Q: The target is a DUF86 domain-containing protein from Lactococcus: MQHNRDLYYLEQMVYHAEEALEFFSQIDNSEERLFNDSLYQKGISKSLEQMGEMLAVGRISVELQERYNYIPWRAIKGYRNMGVHEYDRIDWSEVSALLKSELRGNIADLQMIIQKERRNKQL

The starting binder is a nanobody: QVQLQESGGGLVQAGDSLRLSCTTSGSTSNIFRIGWFRQAPGEEREFGASISWRGYAFYADSVKGRFTISRDNAKNTVYLQMNSLKAEDTAVYYCAARDDFFLSRTEGVDYWGQGTQVTVSS

Modelled complex:
């Protein structure tokens, strides 16, 4: 039961991260457009927020997070603050850097974890 | 719990290079974003550069192309290589760490070092 819930939320994390990258690609991965296009700012912020929300209490288990403790779970959970608590101080250059680099690393790590967890449990 | 200790500051001439080091201790320092802020006399601390645990670097516009941040996880050390130094780079440089990806504002910094003085004479 918890294993299936962990897999669901891991897959949702990947989905929302890929959605953020897709939105950025629609503006040609352009920092200038990101800095000046409020529609894409809101879309990207919401996708990152949703990615972080998958780590809210009662979702991805502490046991899974400890099993893969090389993942920066707390930092990823912090992405949820993009749309609510950080809006008046968002540094869009850092968001651009996240989209260009770190987020792809997060996706790769999460996909590897998903594959390992499915193989171990024969889902 | 992360402790940060800076070293490598000093007096140099304009055009010179200088390398700052920030040694971290604590069990989770490689997970956090680590970076450098600086404070010129009479000014507020401002972001200079930061690096993720994966080694992805971020720079303020004022230092892009002249400063390079790097990390050596085996030594728990983050370096700031400062090239083509200018008088306006004179400041106290603070190592900073945050348990979050975003490290461009002083309000969110979880850990500060004590600072190291860099003085660039013309």
């Amino acid at each position: 039961m918890q294993h299936n819930r962990d897999l669901y939320y891991l897959e949702q994390m990947v989905y929302h991260a890929e959605e953020a990258l897709e939105f950025f690609s629609q503006i040609d991965n352009s920092e200038e457009r990101l800095f000046n296009d409020s529609l894409y700012q809101k879309g990207i912020s919401k996708s990152l927020e949703q990615m972080g929300e998958m780590l809210a209490v009662g979702r991805i288990s502490v046991e899974l997070q400890e099993r893969y403790n090389y993942i920066p779970w707390r930092a990823i959970k912090g992405y949820r603050n993009m749309g609510v608590h950080e809006y008046d101080r968002i540094d869009w250059s850092e968001v651009s850097a996240l989209l260009k680099s770190e987020l792809r690393g997060n996706i790769a790590d999460l996909q590897m974890i998903i594959q390992k967890e499915r193989r171990n449990k024969q889902l | 719990q992360v402790q940060l200790q800076e070293s490598g500051g000093g007096l140099v001439q304009a055009g010179d290079s200088l390398r700052l080091s920030c040694t971290t201790s604590g069990s989770t320092s490689n997970i956090f974003r680590i970076g450098w802020f600086r404070q010129a006399p009479g000014e507020e601390r401002e972001f200079g550069a930061s690096i993720s645990w994966r080694g992805y670097a971020f720079y303020a516009d004022s230092v892009k192309g002249r400063f390079t941040i790097s990390r050596d996880n085996a030594k728990n050390t983050v370096y700031l290589q400062m090239n083509s130094l200018k008088a306006e780079d004179t400041a106290v440089y603070y190592c900073a760490a945050r348990d979050d990806f975003f490290l461009s504002r002083t309000e969110g910094v979880d850990y500060w070092g004590q600072g190291t003085q860099v003085t660039v004479s013309s």

A: All structures and binding effects discussed here are predicted rather than measured.

Q: With residues numbered sequentially along each chain, is the nanobody mutant Tyr56Trp with Asp100Gly an upgrade for binding?

A: No, it's a predicted downgrade. It enlarges a CDR2 ring and swaps a CDR3 acid for flexible glycine. Neither design has a reliable placement on the target, so contacts can't explain the result. The starting nanobody remains the template, meaning the best design so far.

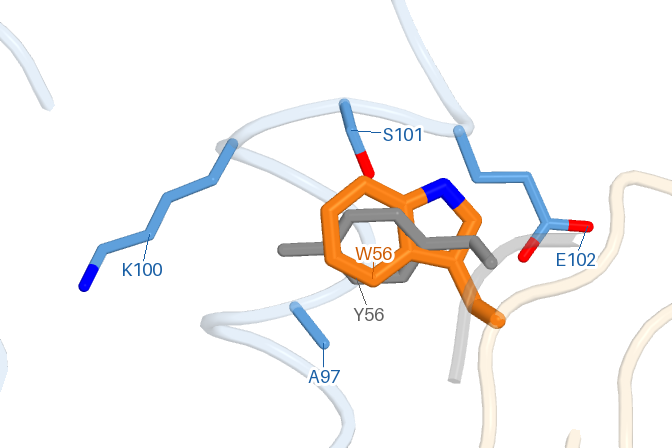
Tyr56Trp, with the old side chain gray, the new one orange, and target Ala97, Lys100, Ser101 and Glu102 blue. These views use one predicted model apiece and draw its polar contacts as dashes; the text counts only contacts that most of the models share.

Q: Is complex formation favoured or disfavoured by Phe101Leu with Ser104Arg?

A: Disfavoured, in the prediction. CDR3 loses an aromatic ring and trades a small hydroxyl for a long, positive side chain. How it meets the target remains unclear.

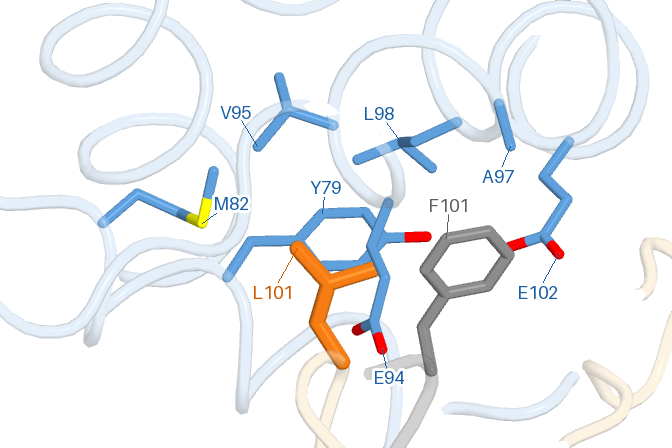
Phe101Leu near target Tyr79, Met82, Val95 and Leu98.

Q: Does Arg54Lys with Phe102Tyr improve recognition of the target?

A: No, predicted recognition worsens. Both mutations are conservative, keeping a CDR2 charge and adding a hydroxyl to a CDR3 ring. No dependable contacts show why they cost anything.

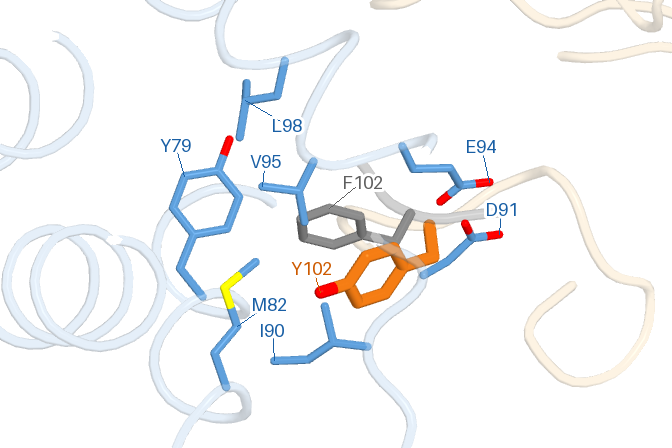
Phe102Tyr near target Tyr79, Met82, Glu94 and Val95.

Q: Is Arg54Val alone an upgrade?

A: No, it's a computed downgrade. A short, branched hydrocarbon replaces arginine, which suggests that reach or charge matters here, though the binding geometry is unresolved.

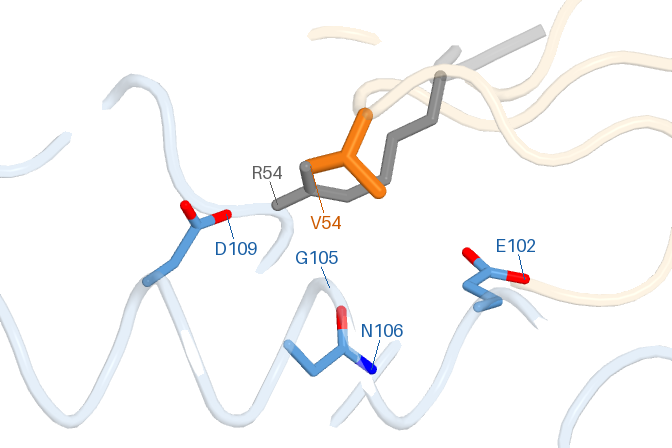
Arg54Val near target Glu102, Gly105, Asn106 and Asp109.

Q: Does Asp100Arg with Phe101Tyr favour or disfavour the complex?

A: It's predicted to disfavour it. CDR3 undergoes a charge reversal beside a more polar ring. Either could be responsible, and the placement is still too uncertain to say.

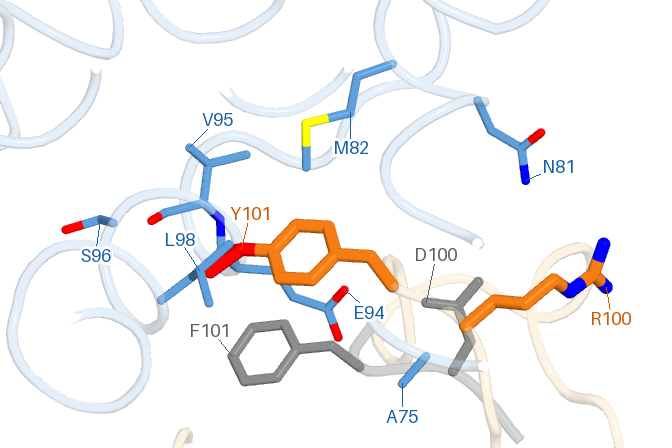
Phe101Tyr and Asp100Arg with target Ala75, Met82, Glu94 and Leu98.

Q: Does Asp100Ser with Arg105Lys confer improved recognition?

A: Yes, predicted recognition improves, and the nanobody now takes a defined position. In CDR3, Ser100 grazes target Ala75, and Lys105 hydrogen-bonds to the backbone of target Arg89. A small, neutral residue may suit position 100, but the two effects can't be separated. Both mutations enter the template.

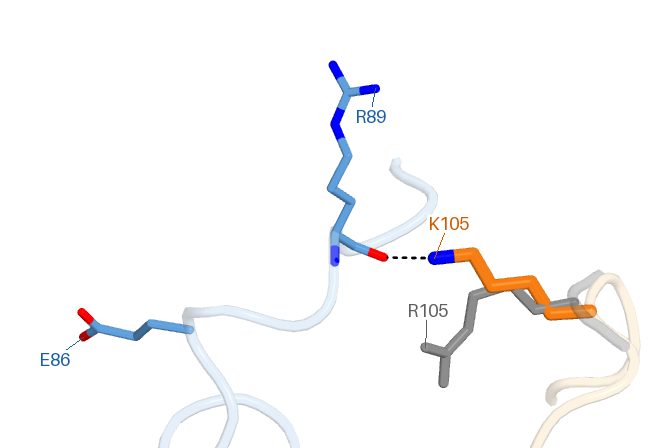
Arg105Lys near target Glu86 and Arg89.

Q: Is Ser100Val an upgrade over this template?

A: No, it's a large predicted downgrade. Serine only brushes target Ala75, yet with valine the defined binding mode disappears. That light contact hardly explains it; perhaps valine's branching disturbs the loop's shape.

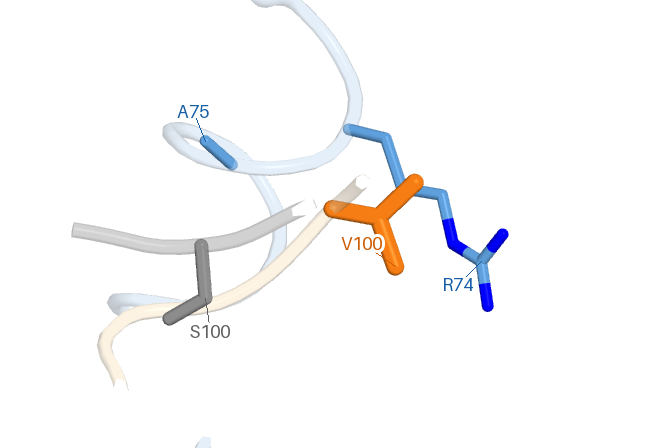
Ser100Val, laid onto the template's pose, with target Arg74 and Ala75.

Q: Is complex formation favoured or disfavoured by Tyr56Leu with Ser104Gly?

A: Strongly disfavoured, as modelled. The template's Tyr56 rests against target Ser101 and Glu102, while its Ser104 hydrogen-bonds to target Asp91 and Glu94. The mutant lacks both the flat ring and the serine hydroxyl that suits those acids, and can't be placed reliably.

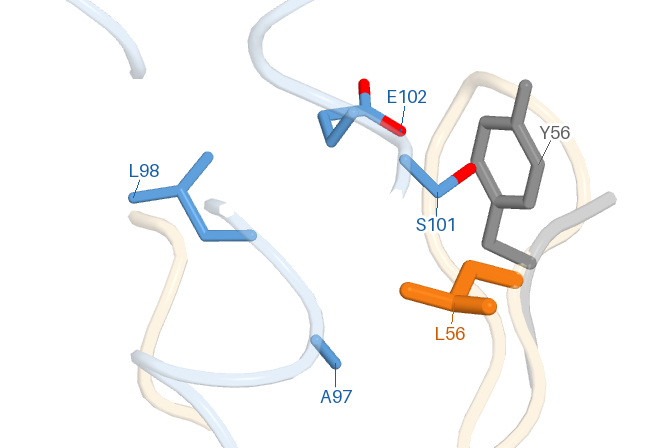
Tyr56Leu near target Ala97, Leu98, Ser101 and Glu102.

Q: Does Arg54Leu improve recognition?

A: No, computed recognition worsens sharply. Arg54 forms salt bridges with target Glu102 and Asp109 and a hydrogen bond to the target's Gly105 backbone. Leucine's side chain can do neither, and the orientation becomes uncertain. As with valine, a hydrocarbon seems ill-suited to this acidic patch.

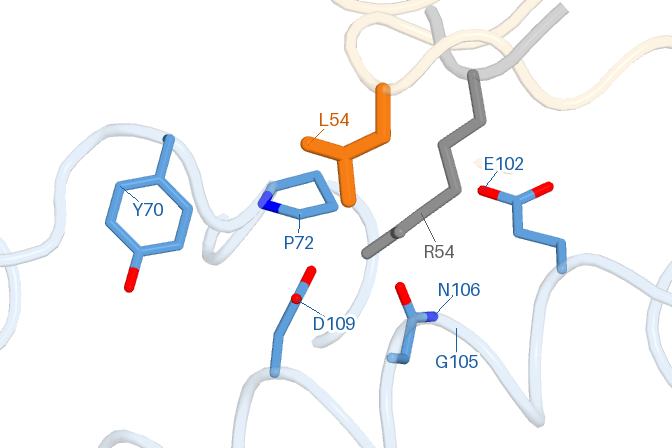
Arg54Leu near target Tyr70, Glu102, Gly105 and Asp109.

Q: Is Phe58Tyr with Asp99Ala an upgrade?

A: No, it's predicted to be a steep downgrade. In the template, CDR2's Phe58 lies against target Ser93 and Glu94, and CDR3's Asp99 against target Arg74. The mutant has no trustworthy fit. Removing an acid beside arginine could be costly, as could crowding from the added hydroxyl.

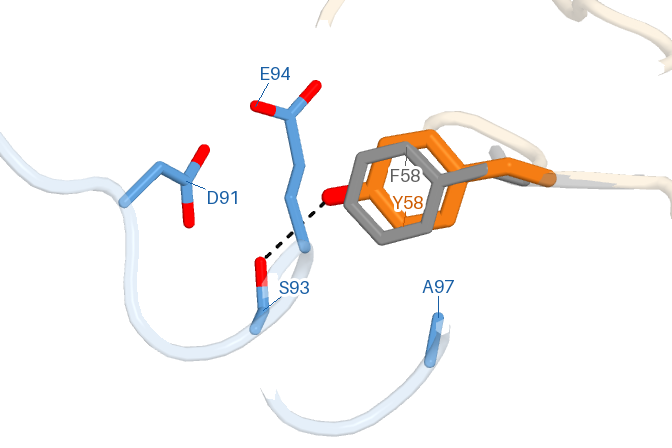
Phe58Tyr near target Asp91, Ser93, Glu94 and Ala97.

Q: Does Phe32Tyr favour or disfavour complex formation?

A: It strongly favours it, by prediction. In CDR1, Phe32 has no consistent target contact, whereas Tyr32 nestles against target Pro72, Ala75 and Glu102 and hydrogen-bonds to that glutamate. The added hydroxyl plausibly anchors the ring.

The binder's other contacts shift too. Arg33 gains a salt bridge and Ser52 a hydrogen bond to target Glu102, and Asn30 hydrogen-bonds to target Arg74. Arg54 lets go of target Glu102 and loses its bond to the target's Gly105 backbone. Tyr32 joins the template.

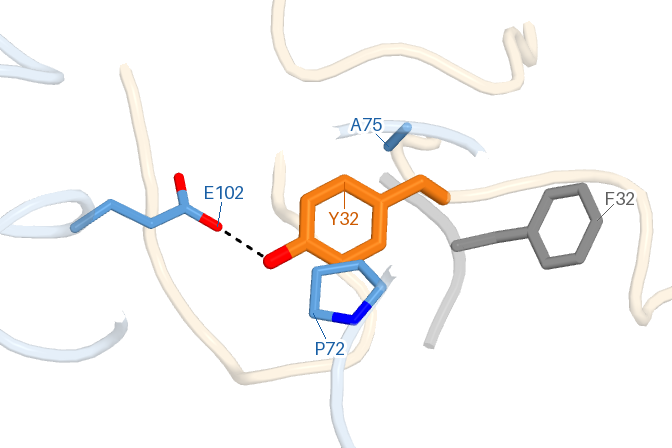
Phe32Tyr near target Pro72, Ala75 and Glu102.

Q: Does Tyr32Leu with Phe101Ile improve recognition?

A: No, modelled recognition is far worse. Leucine can't supply Tyr32's hydrogen bond, and the template's Phe101 covers a broad, largely nonpolar target patch including Pro72, Ala75, Ile76, Tyr79 and Leu98. Smaller aliphatic side chains may underfill that surface, though the mutant offers no clear arrangement to inspect.

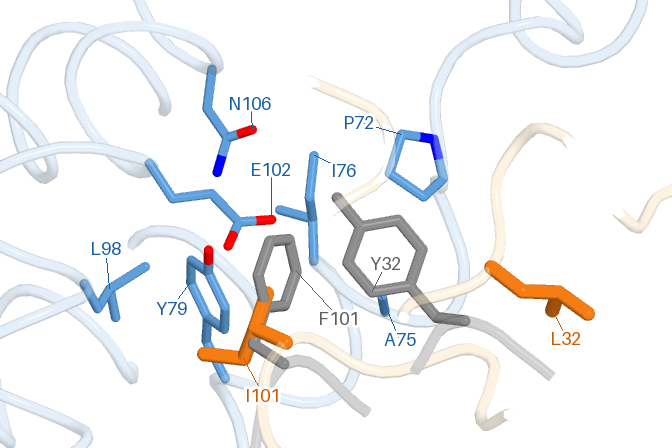
Phe101Ile and Tyr32Leu with target Pro72, Ala75, Tyr79, Leu98 and Glu102.

Q: Is Tyr56Arg with Ser100Phe an upgrade?

A: No, a major downgrade is expected. Flexible arginine replaces the ring lying on target Ser101 and Glu102, and bulky phenylalanine replaces the serine skimming target Ala75. Lost packing or crowding could explain why the complex becomes ill-defined.

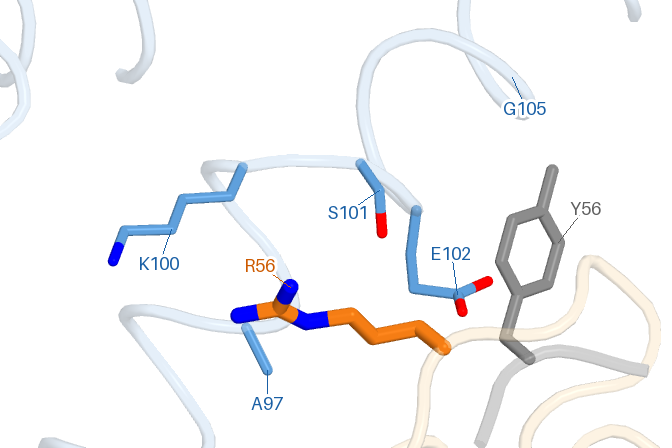
Tyr56Arg near target Lys100, Ser101, Glu102 and Gly105.

Q: Is complex formation favoured or disfavoured by Ala57Thr with Arg98Asn?

A: Favoured, in the prediction. Neither position 57 in CDR2 nor 98 in CDR3 steadily touches the target before or after, and binder Ser52 loses its hydrogen bond to target Glu102. The contacts don't explain the gain, which might come through loop shape or charge. The template takes both mutations.

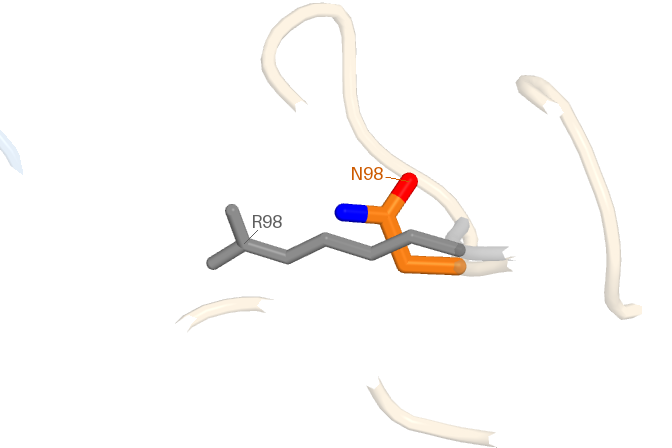
Arg98Asn, with no target residue close enough to be drawn.

Q: Does Asn30Trp with Arg33Ile confer improved recognition?

A: No, predicted recognition falls sharply. In CDR1, Asn30's glancing contact with target Arg74 gives way to Trp30 leaning on target Asn69, while Ile33 loses Arg33's salt bridge to target Glu102. Binder Arg54 returns to that glutamate and, with Trp53, leaves target Tyr70; binder Phe58 leaves target Ala97. The lost bridge is a plausible cause, but the bulky tryptophan may contribute.

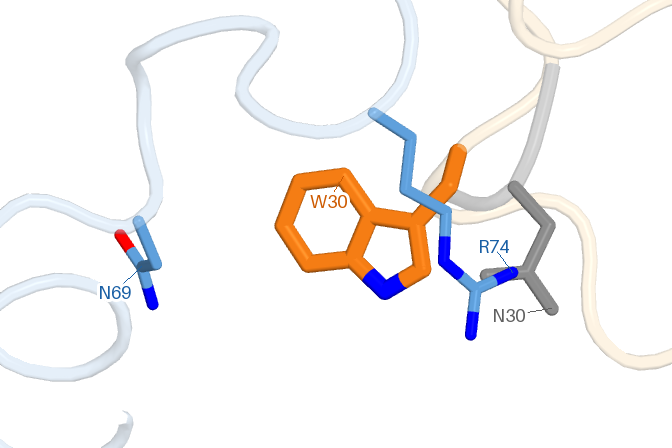
Asn30Trp, with the template laid onto the mutant's pose, near target Asn69 and Arg74.

Q: Is Arg54Met with Ser104Arg an upgrade?

A: No, it's a large computed downgrade. Methionine can't reproduce Arg54's salt bridge to target Asp109 or its hydrogen bond to the target's Tyr70 backbone. Ser104 hydrogen-bonds to target Asp91 and Glu94, where arginine may be too long despite its complementary charge. The mutant's position is uncertain, and the template stays.

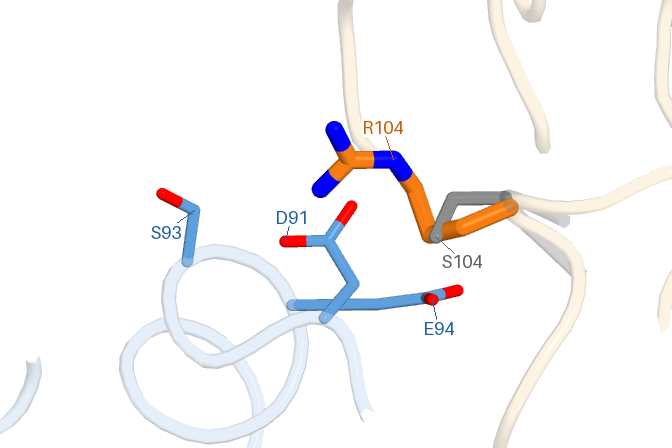
Ser104Arg, laid onto the template's pose, with target Asp91, Ser93 and Glu94.

Q: Which design is best overall?

A: The one carrying Phe32Tyr, Ala57Thr, Arg98Asn, Asp100Ser and Arg105Lys, which has a confidently modelled interface and is predicted to bind far better than the start: QVQLQESGGGLVQAGDSLRLSCTTSGSTSNIYRIGWFRQAPGEEREFGASISWRGYTFYADSVKGRFTISRDNAKNTVYLQMNSLKAEDTAVYYCAANDSFFLSKTEGVDYWGQGTQVTVSS

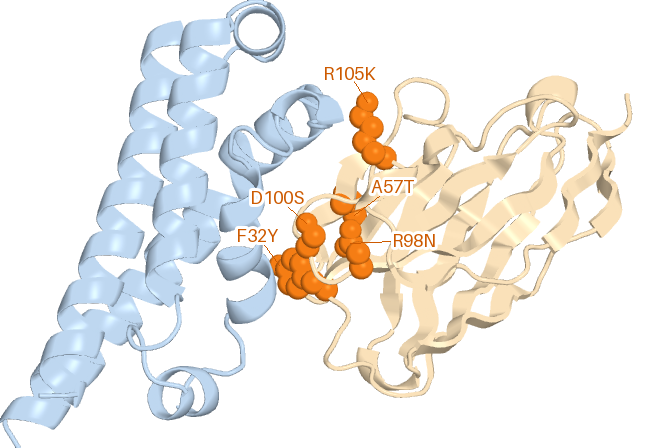
The whole final complex, target pale blue and binder pale orange, with side chains that differ from the start as orange spheres.

Q: What does this target want from a binder?

A: The predictions favour aromatic rings on its helices, with polar partners for the surrounding charges. Binder Phe101 and Phe102 cover the patch around target Tyr79 and Leu98, with further packing from binder Trp53, Tyr56 and Phe58. Tyrosine at binder position 32, the only gain traced to a single mutation, both packs and hydrogen-bonds.

The modelled interface pairs binder Arg33 with target Glu102, binder Arg54 with target Asp109, and binder Asp99 with target Arg74. Around target Asp91 and Glu94, the binder supplies the small Ser104 hydroxyl, the Leu103 backbone and packing from Lys105.

The predictions argue against hydrophobic replacements for binder Arg54 and against valine for Ser100. Less certainly, since those mutations come in pairs, they discourage bulk at binder position 100, removing the rings at 32, 56 or 101, and replacing Arg33, Asp99 or Ser104.